Client: What surface does the binder cover on this serine O-acetyltransferase from Leuconostoc?

Consultant: A mostly helical patch of aromatic and aliphatic side chains, with some arginines.

Client: Here is the target: MISEVSKYILTGFAPNYYWRLRKYMMEHSKYNIFAQISRFLVRRMEYKNGSSIGGTFGSGAEFKTIPNLPHGLVGIFIHPSVKIGKNVTIYQQVTIGENGFGSEAAVIGDNVVIGAGAKIIGSVNIGNDVIIGANAVVTKDISKNQVVGGIPATILYSK

And the starting binder: SDEEKRRIIRRVRETRDPEELMELFLEALDVPENGTKLDKEAGRVFAEAVKSGELELERRALAQ

Folding the sequences together gives this model.
Amino acid sequence: MISEVSKYILTGFAPNYYWRLRKYMMEHSKYNIFAQISRFLVRRMEYKNGSSIGGTFGSGAEFKTIPNLPHGLVGIFIHPSVKIGKNVTIYQQVTIGENGFGSEAAVIGDNVVIGAGAKIIGSVNIGNDVIIGANAVVTKDISKNQVVGGIPATILYSK
Amino acid sequence: SDEEKRRIIRRVRETRDPEELMELFLEALDVPENGTKLDKEAGRVFAEAVKSGELELERRALAQ
């Protein structure tokens, strides 16, 4: 096993430390010095990877389980209002953001796979067991068990 | 407890190992805060140790 410190040196991302520190930051206010240190370390890892996973003091993007990140944090941007279910895989360069017209970003179900470079924009609901193809631009709700792709994303087939 | 906090602070000051430093920090997150001077001391010690550890890791990365 490569140590968390070695992963940090090699990639700027120590996953086990990152998620623990992020949880602490999200559970405490800016007046807690340990939350301040936690945020510093979280933001440092995100900066090194050109990313933001939407955590803030006392709140932020919620994950029902720690997501699978096959390429770490690289280029991932997630708006603080995003909610993500269990067993979700997020590849590099994915954006899950607001569209400037709504107050919240996406709600994503369980067992979803989000391909590299995909953009999920706006207040959309992504059903369970959806696969979003690489570089797809999703701006509309997707029912469970669908595979989608393209710009704008359309249903390619049902699983 | 204050005893746990004092033990952690002592070890943080002694260690030169970034991995031990991070494990001590994670351990400290599990110790309840009671708003004492000791909580503030722990925070300052960790803040300083984290900054020093980051500088050392940057030095190692540049040496490669």

Consultant: Every structure here, and every gain, loss or tie, is computed rather than measured. Each step is compared with the parent, the best design so far.

Client: First come the binder's E to K at position 19 and L to N at position 26. E19 touches target V5, and L26 lies against target Y17, R20 and L21. Should I expect these to leave binding intact, or change it?

Consultant: Change it, much for the worse, with no reliable pose predicted. Polar asparagine probably suits that greasy spot poorly, though the charge reversal may contribute.

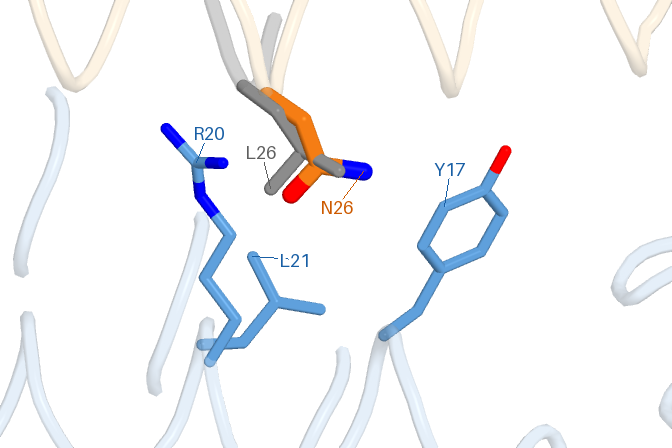
L to N at position 26 beside target Y17, R20 and L21, with the old side chain gray, the new orange and target residues blue. Here and below, any dashes link polar atoms that lie close in one sampled model; only those that persist from model to model count as bonds in the text.

Client: What's the verdict on F to L at position 25, A to W at 42 and F to Y at 46? F25 contacts target L21, F34 and I37. F46 rests on target F34, which A42 grazes.

Consultant: Very unfavourable: predicted binding is far weaker, and the placement uncertain. All three could disturb packing around target F34.

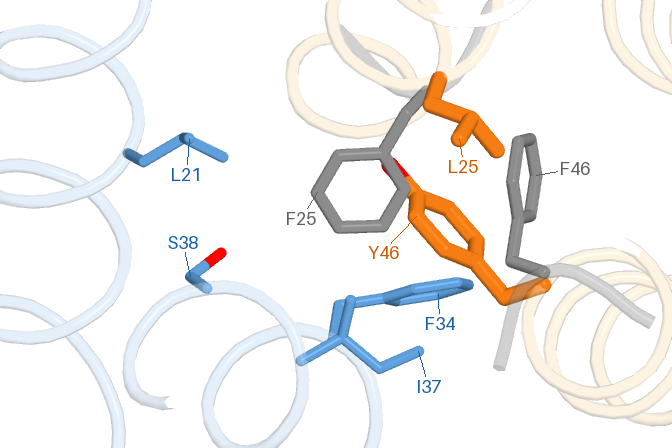
F to L at position 25 and F to Y at 46, with target L21, F34, I37 and S38.

Client: If we introduce G to P at position 43, L to V at 57 and E to R at 58, should the binder improve? G43 skims target I33, F34 and I37, L57 covers target V5, Y8 and I9, and E58 pairs with target R44.

Consultant: No, expect a decline. P43 meets target I33 and F34, but V57 loses target V5 and R58 forfeits the salt bridge. Proline may also strain the helix.

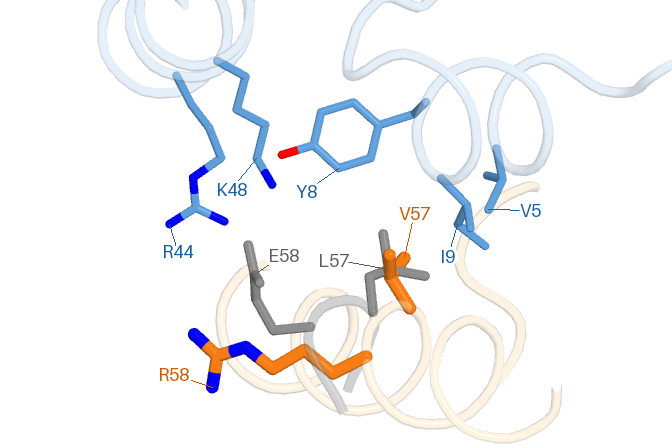
L to V at position 57 and E to R at 58, with target V5, Y8, I9, R44 and K48.

Client: A47 sits against target I37. If we make A to S at position 47, do we lose affinity?

Consultant: No, predicted affinity is about the same. Serine only brushes target I33 and I37, and is presumably small enough to fit.

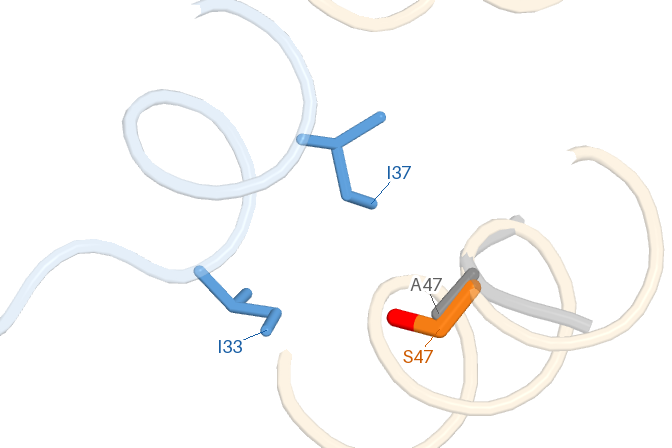
A to S at position 47, with target I33 and I37.

Client: Take E to I at position 23, F to I at 25 and L to F at 26. E23 hydrogen-bonds to target Y17, while F25 and L26 share target L21. Does binding change?

Consultant: Yes, for the worse, and the modelled pose shifts. I23 now meets target Y8 and I9, I25 target I37 and L41, and F26 target Y8, Y17, L41 and M45. Hydrophobicity apparently cannot replace shape.

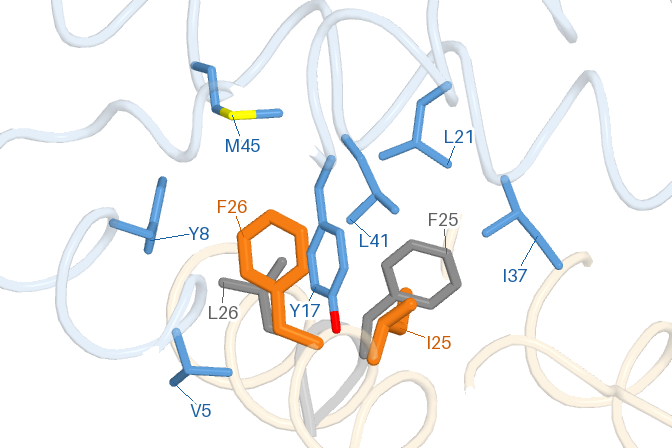
L to F at position 26 and F to I at 25, with the old binder laid onto the new pose near target Y17, L21, I37 and L41.

Client: Your verdict on V to A at position 12, L to A at 26 and E to F at 58? V12 has no lasting target contact, L26 lies on target Y17, R20 and L21, and E58 pairs with target R44.

Consultant: Strongly unfavourable in the prediction, with no dependable pose. Lost leucine bulk and the missing salt bridge are both plausible causes.

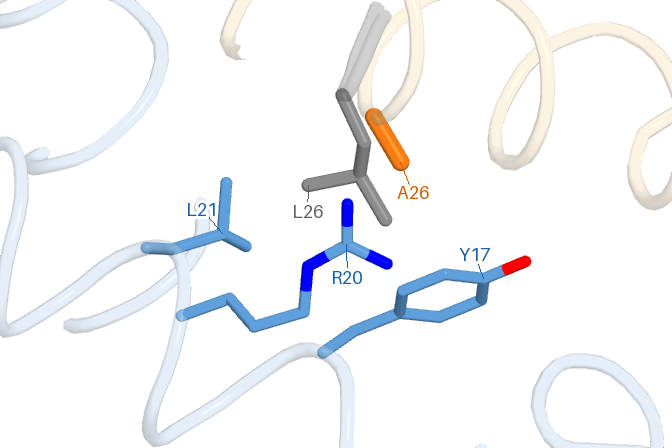
L to A at position 26, with target Y17, R20 and L21.

Client: Would G to E at position 43 improve things? The glycine is just within reach of target I33, F34 and I37.

Consultant: No, expect weaker binding. E43 reaches target I33 and F34, but the binder's D30 loses target R20, and its E33 loses target N32 and F34. The long side chain may crowd this end.

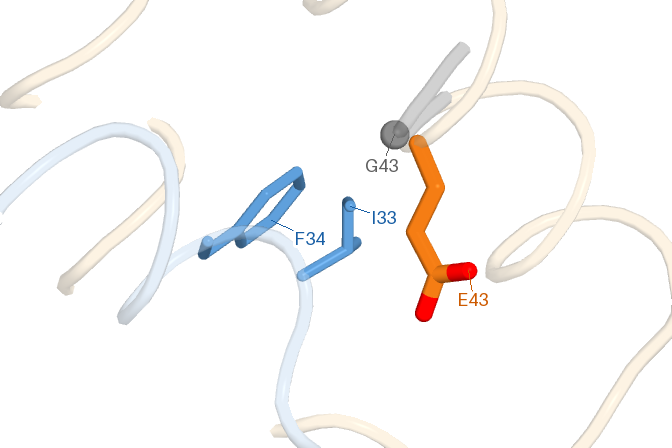
G to E at position 43, with target I33 and F34.

Client: Do we lose affinity with E to R at position 19 and F to V at 25? E19 touches target V5, and F25 target L21, F34 and I37.

Consultant: Yes, predicted affinity falls sharply, and no convincing pose emerges. Valine may be too small, but this pair cannot separate the causes.

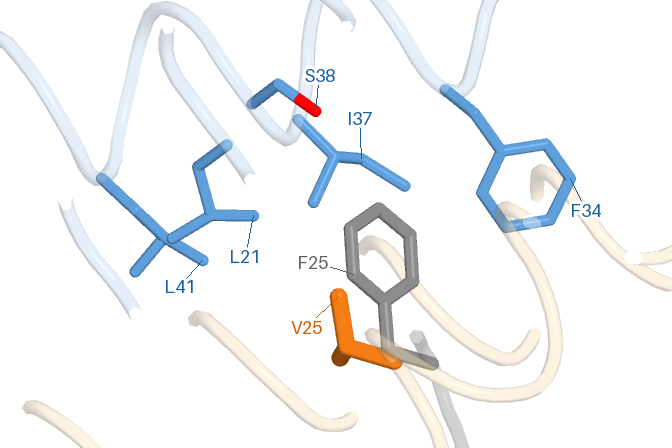
F to V at position 25, with target L21, F34, I37, S38 and L41.

Client: Do E to Q at position 19 and L to F at 29 leave binding intact? E19 contacts target V5, and L29 target Y24 and F34.

Consultant: They are predicted to weaken it. Q19 makes only glancing contacts, F29 trades target F34 for L21, and the binder's D30 loses its salt bridge. The ring may fit less well than leucine.

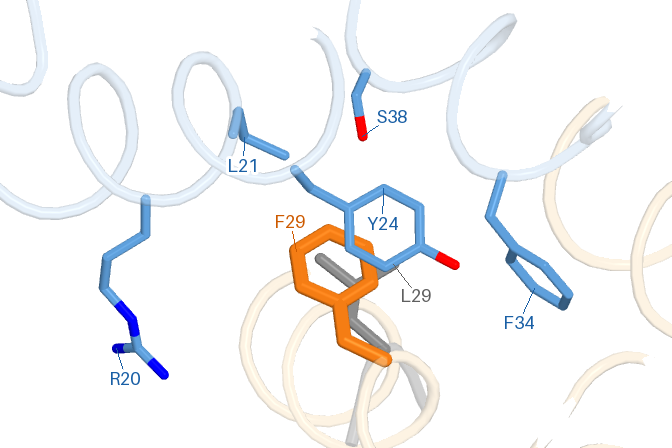
L to F at position 29, with target R20, L21, Y24, F34 and S38.

Client: How about E to L at position 19, E to Q at 23 and E to K at 58? These glutamates contact target V5, Y17 and R44, respectively.

Consultant: Unfavourable, with weaker predicted binding and an uncertain pose. Losing three acids near target arginines may hurt, though none can be singled out.

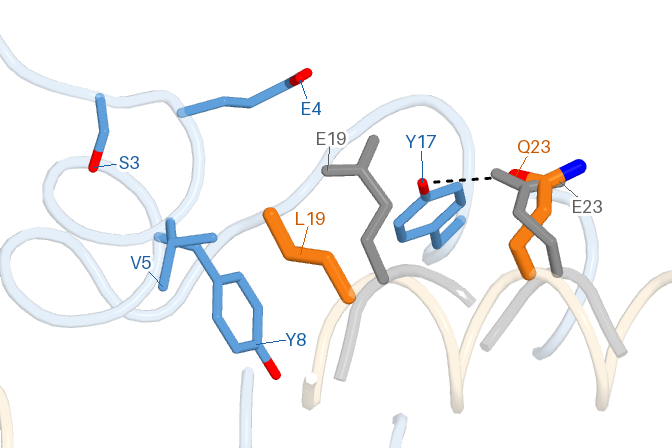
E to L at position 19 and E to Q at 23, with target S3, E4, V5, Y8 and Y17.

Client: Should F to V at position 25 alone improve the binder? That ring spans target L21, F34 and I37.

Consultant: No, expect a steep decline and no trustworthy pose. This mutation is enough by itself, probably because short, branched valine cannot bridge those residues.

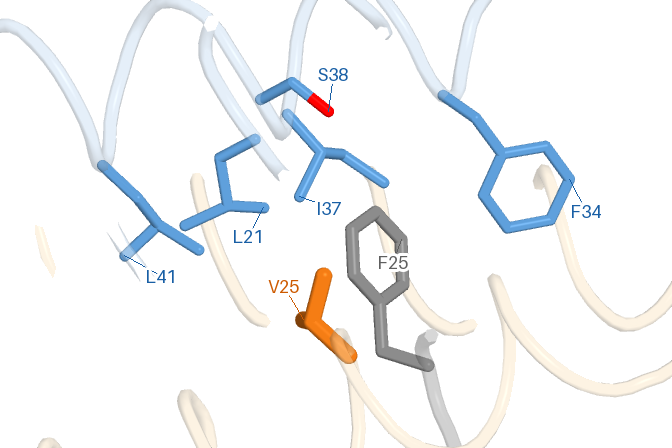
F to V at position 25, with target L21, F34, I37, S38 and L41.

Client: D30 forms a salt bridge with target R20. Does D to R at position 30 cost affinity?

Consultant: No, predicted affinity is roughly kept, and the parent stays. R30 puts like charges close together, while the binder's M22 gains target L21. The bridge seems dispensable.

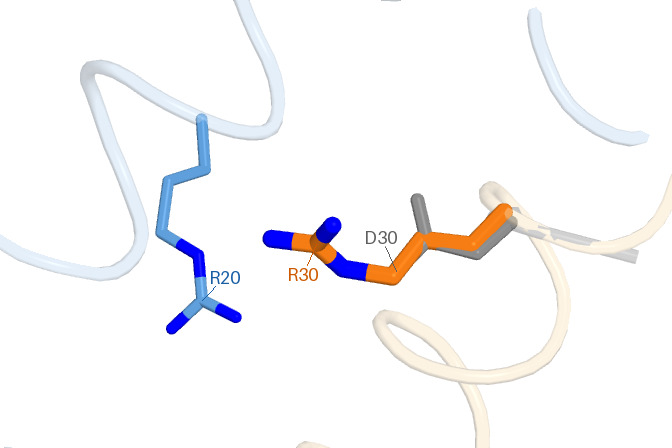
D to R at position 30, with target R20.

Client: F46 leans on target F34. Does F to Y at position 46 alone change binding?

Consultant: Yes, the prediction is far worse, with no credible placement. Only a hydroxyl is added, so perhaps it lacks room or a polar partner.

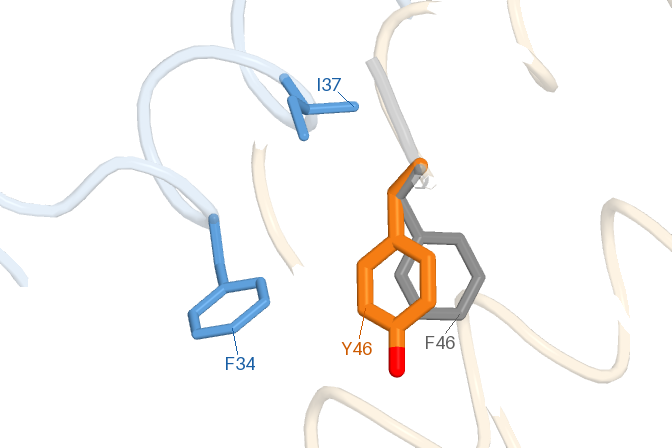
F to Y at position 46, with target F34 and I37.

Client: What's the verdict on E to D at position 33 and E to T at 54? E33, in a loop, hydrogen-bonds to target N32 and touches F34. E54 hydrogen-bonds to target Y8 and pairs with R44.

Consultant: Favourable: predicted binding improves, and this becomes the parent. D33 makes only faint contact, T54 settles on target F40, the binder's V50 gains target I37, and its E58 now hydrogen-bonds to target Y8. Shorter side chains may allow closer seating, but neither earns the credit alone.

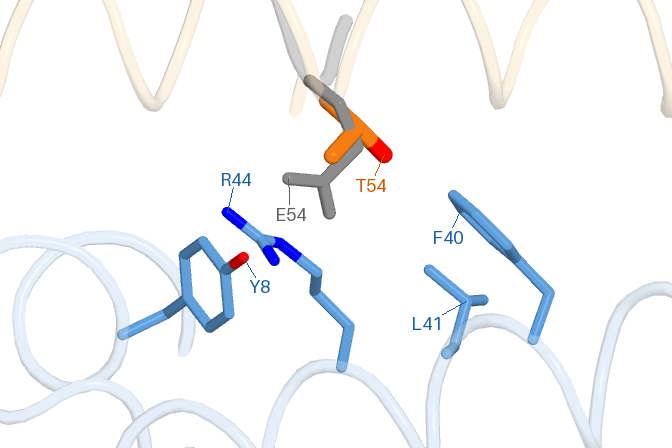
E to T at position 54, with target Y8, F40, L41 and R44.

Client: Should we expect improvement from the binder's L to V at position 21, A to S at 47 and S to A at 52? Only A47 steadily contacts the target, at I37.

Consultant: Yes, improvement is expected, and all three carry forward. S47 keeps that contact, and V21 and A52 still make none. The binder's F25 adds target L41, and its E58 target K48. The mutated residues' own contacts don't explain the gain.

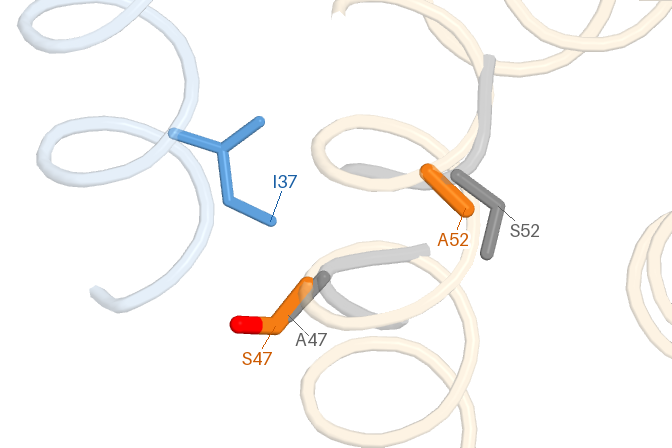
A to S at position 47 and S to A at 52, with target I37.

Client: If we make G to D at position 43, where glycine grazes target I33, F34 and I37, do we lose affinity?

Consultant: No, the prediction is a gain, and we keep it. D43 rests on target I33. Aspartate may add contact with less crowding than glutamate, although the parent also differs from that earlier step.

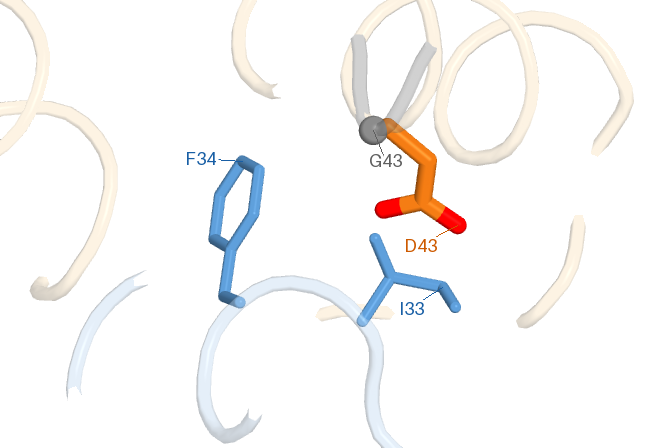
G to D at position 43, with target I33 and F34.

Client: Which design comes out best?

Consultant: That last one, predicted to be far better than the start, with a confident interface: SDEEKRRIIRRVRETRDPEEVMELFLEALDVPDNGTKLDKEADRVFSEAVKAGTLELERRALAQ

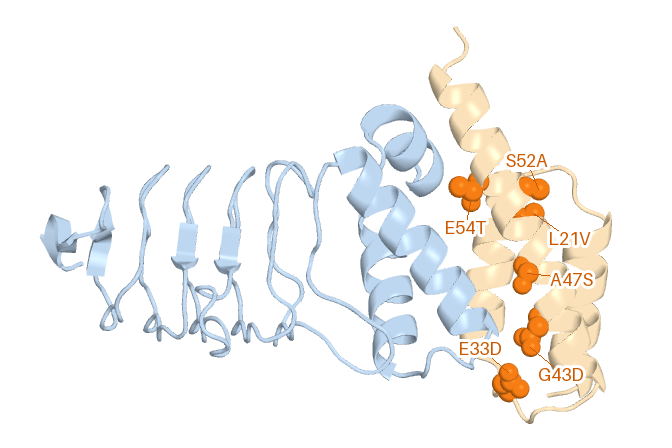
The final complex, target pale blue and binder pale orange, with side chains that differ from the start as orange spheres.

Client: So what does this target want?

Consultant: The predictions favor a closely fitted hydrophobic centre. The clearest preferences are phenylalanine at binder position 25, over target L21, F34, I37 and L41, and at 46, against target F34. Leucines at 26, 29 and 57 also seem preferred, though they only changed alongside other mutations. The binder's M22 and V50 add packing but are untested.

Around that centre, the predictions favor keeping the binder's E23 by target Y17 and E58 by target Y8 and R44, again on evidence from combined mutations. They also favor aspartate at 43, and aspartate at 33 together with threonine at 54. Position 30 tolerates charge reversal, and 47 takes alanine or serine. Avoid shrinking 25, adding a hydroxyl at 46, or placing glutamate, and perhaps proline, at 43.